The target is an ATP-binding cassette domain-containing protein from Actinomycetes, and the binder is a 94-residue helical miniprotein.

Target sequence: MTVVSCENVMHIYHLEGNEVIALRGVDLQVEEGESVALLGPSGAGKSTLLWLLAGLLRPSAGGLRVLGRDVEKLGPGALTRLRAREIGIVLQNPARNVFAHATAAQNVANAQRIARSRRASRSRPVNELLGRVGLADLAGRPAGRLSGGEQQRLAVAIALAHRPKLLLADEPTSQLDRESADAVIDLLREAGAENGATVVVVTHDPAVGAAFDRGLTIRDGRVGTEARDGNEYLVVGRDGSVQLPPALQELLPPGTRARARALPDGVELRRVHEGEDG

Starting binder sequence: MKKKKLSKEEKNKILLKFVLKMMKEFFEDEGIDEEKKEKMLKAIYETLSKGDQKKFLDKIGEILGDDEDFDFAFLYHGAVSYYEQAVNIFEAQN

Folding the sequences together gives this model.
Amino acid sequence: MTVVSCENVMHIYHLEGNEVIALRGVDLQVEEGESVALLGPSGAGKSTLLWLLAGLLRPSAGGLRVLGRDVEKLGPGALTRLRAREIGIVLQNPARNVFAHATAAQNVANAQRIARSRRASRSRPVNELLGRVGLADLAGRPAGRLSGGEQQRLAVAIALAHRPKLLLADEPTSQLDRESADAVIDLLREAGAENGATVVVVTHDPAVGAAFDRGLTIRDGRVGTEARDGNEYLVVGRDGSVQLPPALQELLPPGTRARARALPDGVELRRVHEGEDG
Amino acid sequence: MKKKKLSKEEKNKILLKFVLKMMKEFFEDEGIDEEKKEKMLKAIYETLSKGDQKKFLDKIGEILGDDEDFDFAFLYHGAVSYYEQAVNIFEAQN
Repeated sequence: MTVVSCENVMHIYHLEGNEVIALRGVDLQVEEGESVALLGPSGAGKSTLLWLLAGLLRPSAGGLRVLGRDVEKLGPGALTRLRAREIGIVLQNPARNVFAHATAAQNVANAQRIARSRRASRSRPVNELLGRVGLADLAGRPAGRLSGGEQQRLAVAIALAHRPKLLLADEPTSQLDRESADAVIDLLREAGAENGATVVVVTHDPAVGAAFDRGLTIRDGRVGTEARDGNEYLVVGRDGSVQLPPALQELLPPGTRARARALPDGVELRRVHEGEDG
Repeated sequence: MKKKKLSKEEKNKILLKFVLKMMKEFFEDEGIDEEKKEKMLKAIYETLSKGDQKKFLDKIGEILGDDEDFDFAFLYHGAVSYYEQAVNIFEAQN
């Protein structure tokens, strides 16, 4: 079953008389139970895509379905219910994921209560969730007094508190030391394996991306490559375009012309050097 | 007019727009009564419009009960993250 379906998704920010095209036609399918990393540099549109999947924004154009719902057709109340019941979110800054003066236990309990107040809940015991993220001994500690790594582990527990079908993480390890980052990555992978959750992580770090089943690069608002099972593929866009990886751009620099030739089941691109047309 | 970098004032205006949009949805979704709604909007103009996010969140906590405050704080931080990404993309493209 497809949990995320993007069909030519575009998004434009309007910034005080300026327009910024963040997504230029994204096609993406994520199946139930998959774990996917969206890779790319800062400003490439990967976090914009994650926020669209979270239902915090509607796309400017294209078709976006999340958990079988057309996001662009949902009213504000329906979007809030989708987020509260079915989607867990982990933000980049650990402090932003927690209610600082509430205890670790209260943070998890609050997330469960919010989900239950809207509809029947699939709650887990708070102690079980805290134990899973290694915070059982810190249950009574105010979340603001936790380390950044502890706060991010708590963030995972909060995001899983209502047994979401979709777990979204925006640069969940970028502000953590290596050991803490590894622990958070392991928890995100376990959420997919143990809970049947579909996981989408945004990261700029290829090593983090390699920890997940699929890696997709996002560059200039488009999907460029896909990595799976140790293989890397170029993705041909809906408009027929491809994004050459930087390494291949050394062979075909931006702005140069190339000759294209059909092969039995492929295409050859050959650089035209200055003065070589003869 | 396109710019390579946004001024501090331009950035604050953009942030306020995103927060106000998020708040309108929060009001509809949570059934916030008109008295609380008015107090929360006033808090924006007294604190956040002047760049004081901590004071803004403190005032919101005084207006909302614990359950509503937790949900609002999460959505607010989401709006801030969204704003930061919009600015980053703009500055990277220009």

Every structure and every verdict on binding below comes from computation, not from an experiment.

The first step is Y82I, on the binder's helix 4. The substitution is predicted to boost affinity for the target by a large margin. In the starting design, Y82 hydrogen-bonds to the target's H11 and lies against its Y13 and L57. I82 gives up that hydrogen bond but keeps Y13 and L57 and adds W51 and L56. A likely reason is that this patch of the target is mostly greasy, so a purely hydrophobic side chain suits it better than one carrying a hydroxyl. Y82I is carried forward, and the design that has it becomes the working design.

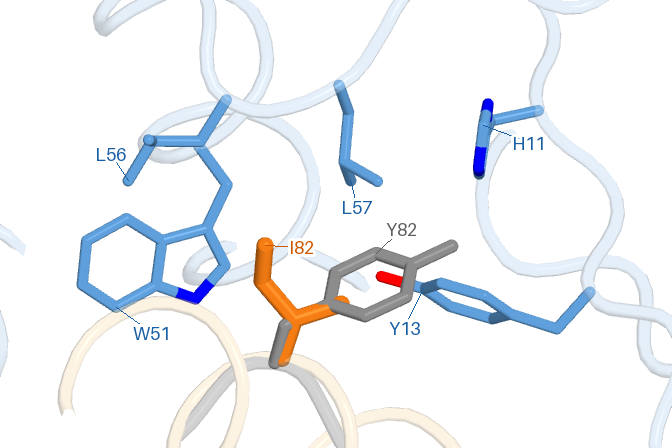
Close-up of Y82I, with the old side chain in gray, the new one in orange and the target's H11, Y13, W51, L56 and L57 in blue. These views use one predicted model apiece and draw its polar contacts as dashes; the text counts only contacts that most of the models share.

The next step pairs K17L + F18A, neighbors on helix 1. Should the binder carry both, its affinity for the target is predicted to fall. In the working design, K17 has no lasting partner on the target, while F18 rests against the target's L15. After the change, L17 makes only slight contact with the target's E16, and A18 reaches nothing. The binder's K13 does pick up a salt bridge with E16, but that doesn't rescue the design. Losing the large phenylalanine surface probably hurts, though the pair was only tried together. Neither substitution is kept.

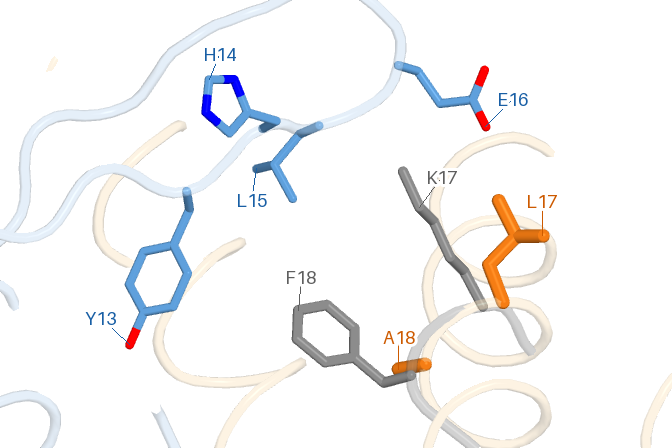
Close-up of K17L and F18A, with the target's Y13, H14, L15 and E16.

E25W + E84P comes next, one substitution on helix 1 and one on helix 4. Carrying both, the binder is probably much weaker than the working design, according to the model. Before the change, E25 sits against the target's P76, and E84 forms a salt bridge with the target's R96. Afterward, neither new side chain can be placed with any confidence, so there are no contacts to read. P84 can't carry the negative charge that paired with R96, and proline tends to disrupt a helix, which may be part of the problem. The share owed to W25 can't be separated out. The working design stays as it was.

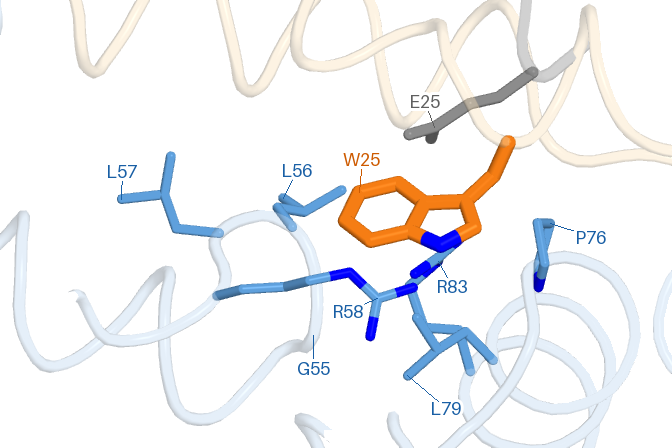
Close-up of E25W, with the target's G55, L56, L57, R58, P76, L79 and R83.

The next step is I82F + Q85E, both on helix 4. Introducing them into the binder is predicted to lower its affinity for the target. F82 keeps all four of I82's neighbors, Y13, W51, L56 and L57, and adds T48. At the other position, Q85 only rests on the target's S47, whereas E85 hydrogen-bonds to T48 and to the backbone of G45, K46 and T48. Elsewhere, K13 loses its contact with E16. On paper the local contacts grow, so they don't explain the loss, and the pair leaves open which substitution is responsible. Both are dropped.

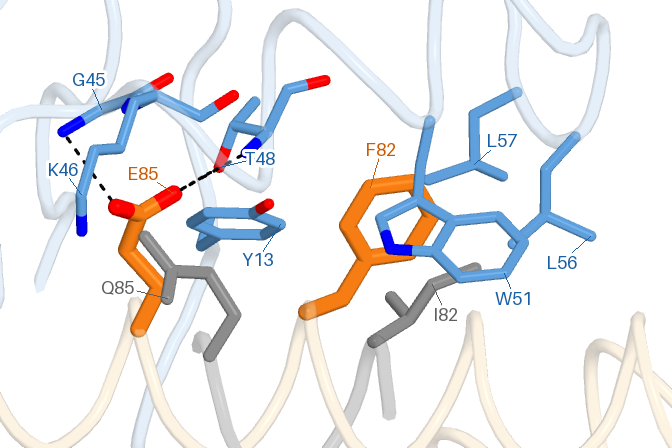
Close-up of I82F and Q85E, with the target's Y13, G45, K46, T48, W51, L56 and L57.

L75K + Q85N follows, again on helix 4. For this pair, the model expects binding to hold at about the same level. L75 has only a light touch on the target's L56 and R83, and K75 brings a positive charge close to the positive R83. N85 trades Q85's contact with S47 for a hydrogen bond to T48. One possible reading is that an unfavorable charge pairing and a new hydrogen bond offset each other, but the step can't show that. With no predicted gain, the working design is unchanged.

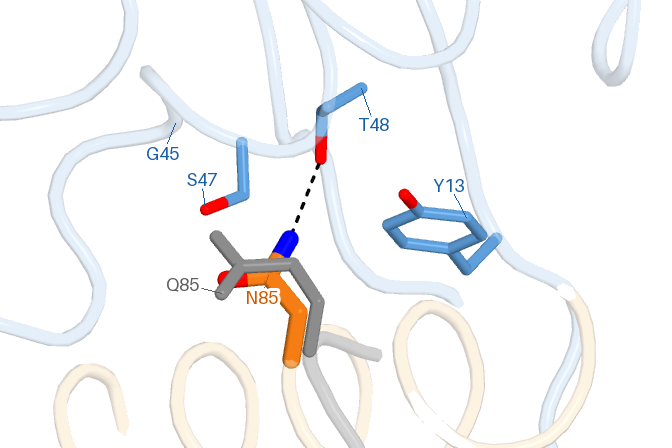
Close-up of Q85N, with the target's Y13, G45, S47 and T48.

I14A changes a single residue on helix 1. The substitution is predicted to compromise affinity for the target severely. I14 lies against the target's L15 and E16, and A14 reaches neither. The whole binder also settles differently. F18 now meets the target's H14, M22 meets Y13 and F26 meets L56, while K13 loses E16, D29 loses its hydrogen bond to T80 and D67 loses its salt bridge with R113. It seems that alanine is too small to fill the space I14 held, and the new contacts don't make up for it. I14 stays.

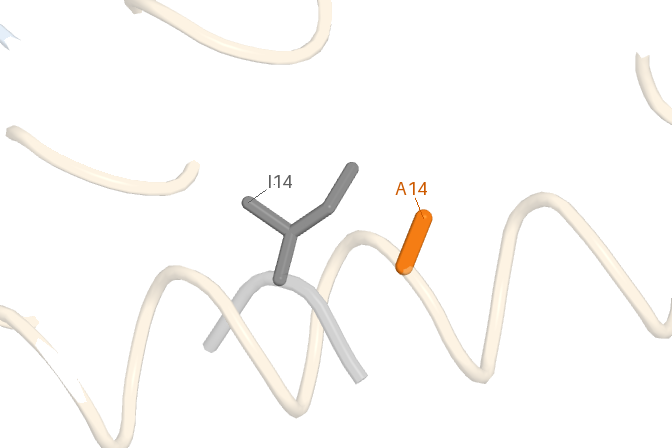
Close-up of I14A, with the old binder laid onto the new pose and no target residue close enough to be drawn.

The next step is V80I + I89H on helix 4. Should the binder carry them, its affinity for the target is expected to fall. Position 80 makes little difference to the contacts, since valine and isoleucine alike only graze the target's R96. H89 holds on to all of I89's neighbors, Y13, V20, A22 and G43, and gains hydrogen bonds to T48 and to the backbone of G43. The loss despite these additions may reflect the cost of putting a polar ring where a greasy side chain had been, among largely hydrophobic neighbors. The two substitutions weren't separated, and neither is kept.

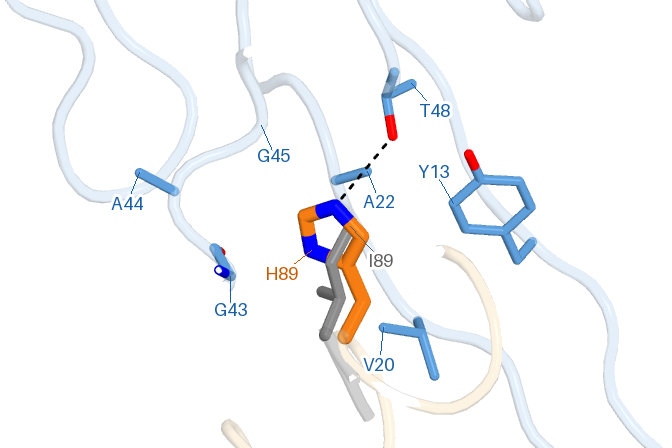
Close-up of I89H, with the target's Y13, V20, A22, G43, A44, G45 and T48.

G78A + S81A places two alanines one helical turn apart on helix 4. Carrying both, the binder is probably stronger than the working design, by the model's estimate. G78 only brushes the target's L56 and L91, while A78 sits firmly against L56. A81 keeps the contact with W51 that S81 had, now without a hydroxyl. There are losses elsewhere, as F70 lets go of I114 and I82 lets go of L56. Alanine also favors a helix more than glycine does, which may help, though the credit can't be divided between the two. Both are carried forward, and the working design now has Y82I, G78A and S81A.

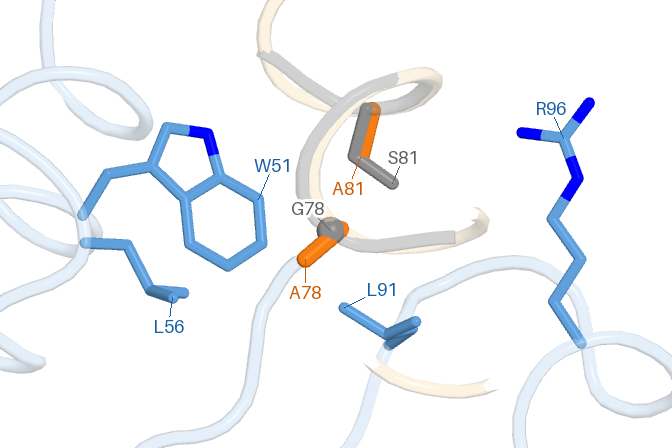
Close-up of G78A and S81A, with the target's W51, L56, L91 and R96.

F90I is a single substitution near the end of helix 4. Introducing it into the binder is predicted to lower affinity for the target by a large margin. F90 covers the target's L15, N18 and V20. I90 still meets L15 and V20 but loses N18, and the nearby A86 loses its contact with L15. Isoleucine is just as greasy but smaller and branched close to the backbone, so it probably fills this spot less well. F90 is retained.

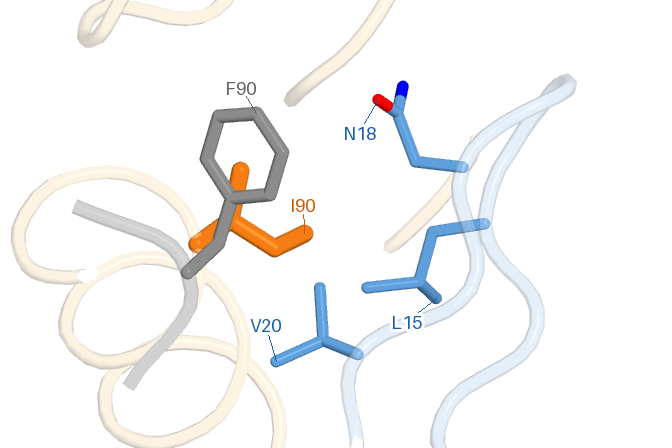
Close-up of F90I, with the target's L15, N18 and V20.

D71H + Q85D comes next, both on helix 4. For this pair, the model expects binding to rise. D71 rests on the target's I114, and H71 makes only light contact with T80, I114 and R118. D85 keeps Q85's contact with S47 and adds hydrogen bonds to Y13, to T48 and to the backbone of T48. Further away, K17 forms a salt bridge with E16, E25 meets P76 and F70 meets I114. The short acidic side chain at 85 appears well matched to the polar groups around it, but the gain belongs to the pair. Both substitutions join the working design.

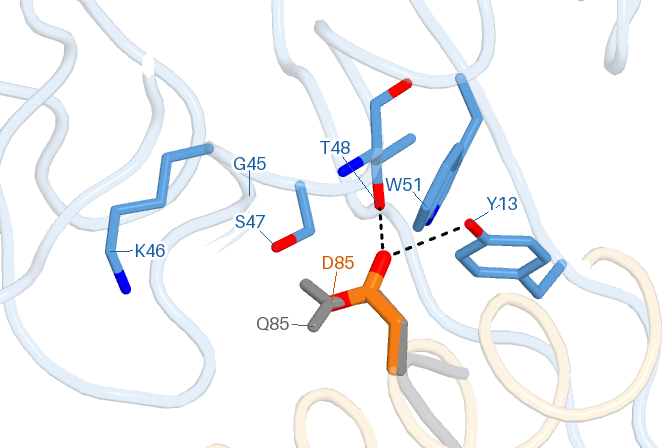
Close-up of Q85D, with the target's Y13, G45, K46, S47, T48 and W51.

E10D + F90L touches both helices. The pair is predicted to spare affinity for the target, leaving it about where it was. E10 scarcely meets the target's E16, and D10 remains a negative charge near another negative charge. L90 keeps all three of F90's neighbors, L15, N18 and V20, and D67 gains a contact with R113. Leucine is flexible and greasy enough to cover the same patch, which fits the steady result. Neither substitution is adopted.

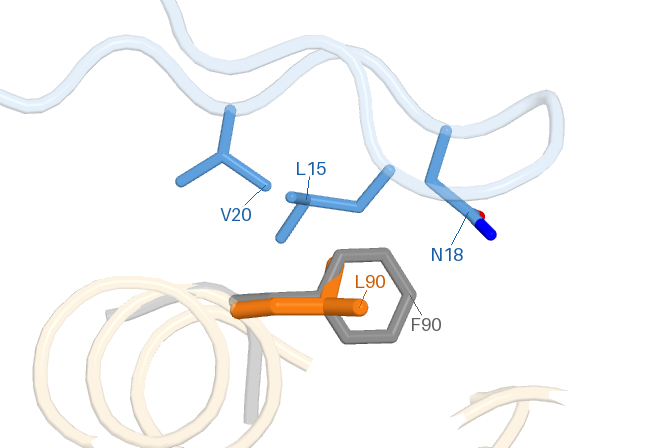
Close-up of F90L, made together with E10D, with the target's L15, N18 and V20.

I82F now appears alone, in the updated working design. Should the binder carry it, its affinity for the target is predicted to fall sharply. I82 touches the target's Y13, W51 and L57, while F82 keeps W51 and L57, gains L56 and loses Y13. The count of neighbors is unchanged, so the contacts alone don't account for so large a drop. The bulkier ring may simply fit this pocket poorly. I82 stays.

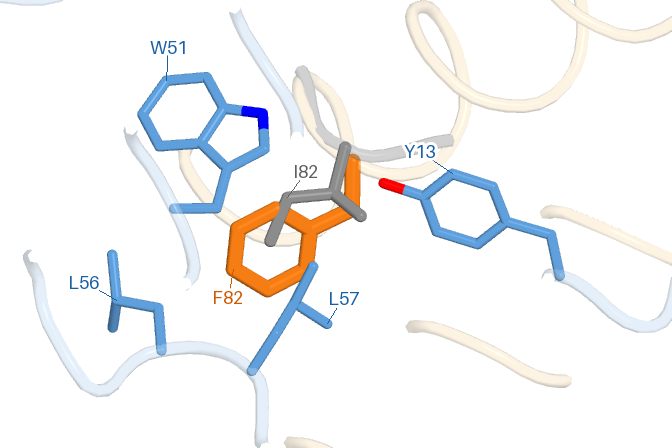
Close-up of I82F, with the target's Y13, W51, L56 and L57.

F90L is then tested without a partner. Carrying it, the binder is probably no different from the working design, the model suggests. L90 again meets L15, N18 and V20. Around it, F26 gains L56, E68 gains a salt bridge with R118 and H71 gains a firmer contact with I114, while E25 loses P76 and D29 loses both its hydrogen bond to T80 and its contact there. These gains and losses seem to cancel. F90 is kept.

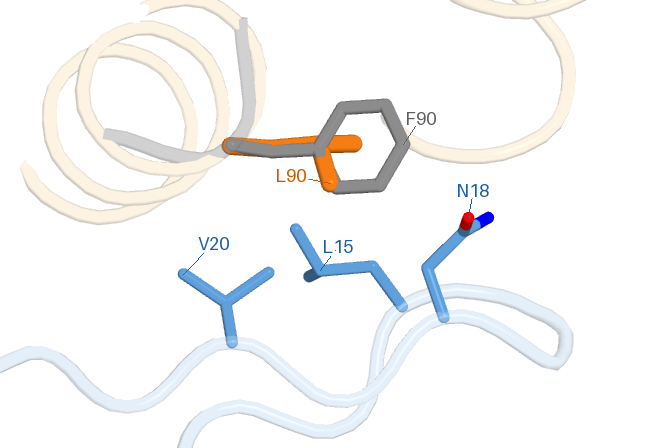
Close-up of F90L, made alone, with the target's L15, N18 and V20.

A92S lies close to the end of helix 4. Introducing it into the binder is predicted to keep affinity for the target about the same. Alanine and serine alike make only glancing contact with the target's S42 and G43. The added hydroxyl finds no new partner, which fits the flat result. A92 remains.

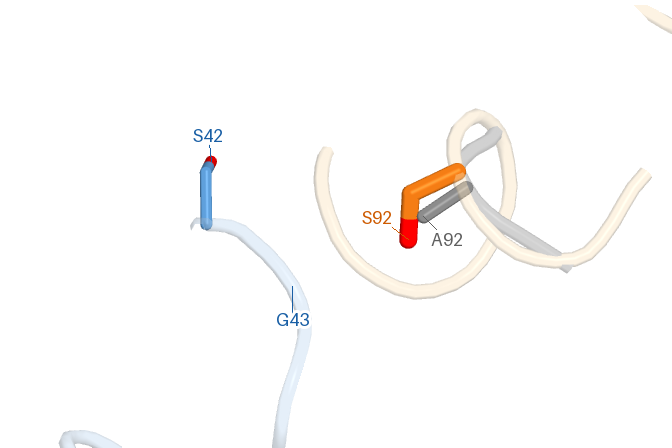
Close-up of A92S, with the target's S42 and G43.

The best design overall is therefore the one carrying Y82I + G78A + S81A + D71H + Q85D, predicted to bind far better than the starting binder.

Final binder sequence: MKKKKLSKEEKNKILLKFVLKMMKEFFEDEGIDEEKKEKMLKAIYETLSKGDQKKFLDKIGEILGDDEDFHFAFLYHAAVAIYEDAVNIFEAQN

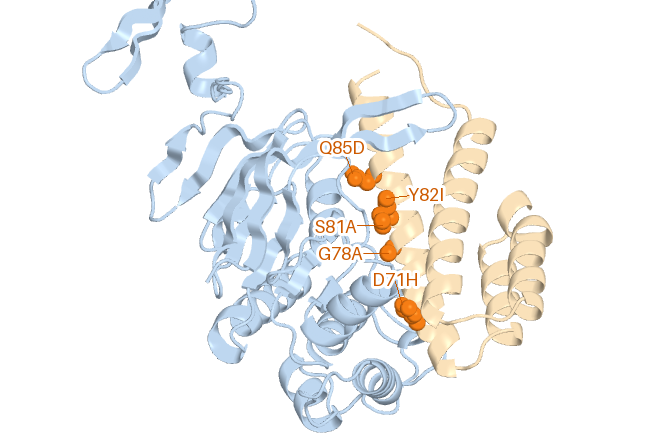
The whole final complex, with the target in pale blue, the binder in pale orange and the side chains that differ from the start as orange spheres.

For this target, the predictions favor a helix 4 that presents a greasy face with a few well-placed polar groups. Position 82 is the clearest case. Isoleucine does well against Y13, W51 and L57, while tyrosine and phenylalanine both fare worse, so an aromatic ring is best avoided there. Position 90 needs a large, flexible hydrophobic side chain over L15, N18 and V20: phenylalanine and leucine are about equal, and isoleucine costs a lot. Position 89 seems to want isoleucine rather than histidine, although histidine was only tried alongside V80I. Small alanines at 78 and 81 suit the surface near L56 and W51, with the credit shared between them.

On helix 1, I14 is essential in the predictions and shouldn't be cut back to alanine. F18 probably matters too, though it was only removed together with K17.

At position 85, next to S47 and T48, aspartate appears in a design that improved, asparagine in one that held steady and glutamate in one that weakened. Each came with a second substitution, and the glutamate came with I82F, which is harmful by itself, so aspartate is a reasonable choice rather than a proven one. More hydrogen bonds are no guarantee, as both E85 and H89 show.

Around the rim, opposite charges are worth keeping: K17 faces E16, E30 faces R118, D67 faces R113 and E84 faces R96. None of these was tested alone, but replacing E84 with proline was part of a steep predicted loss, and a proline in the middle of this helix is a risk to avoid. Position 92, at the edge, accepts alanine or serine and offers little to gain from that swap.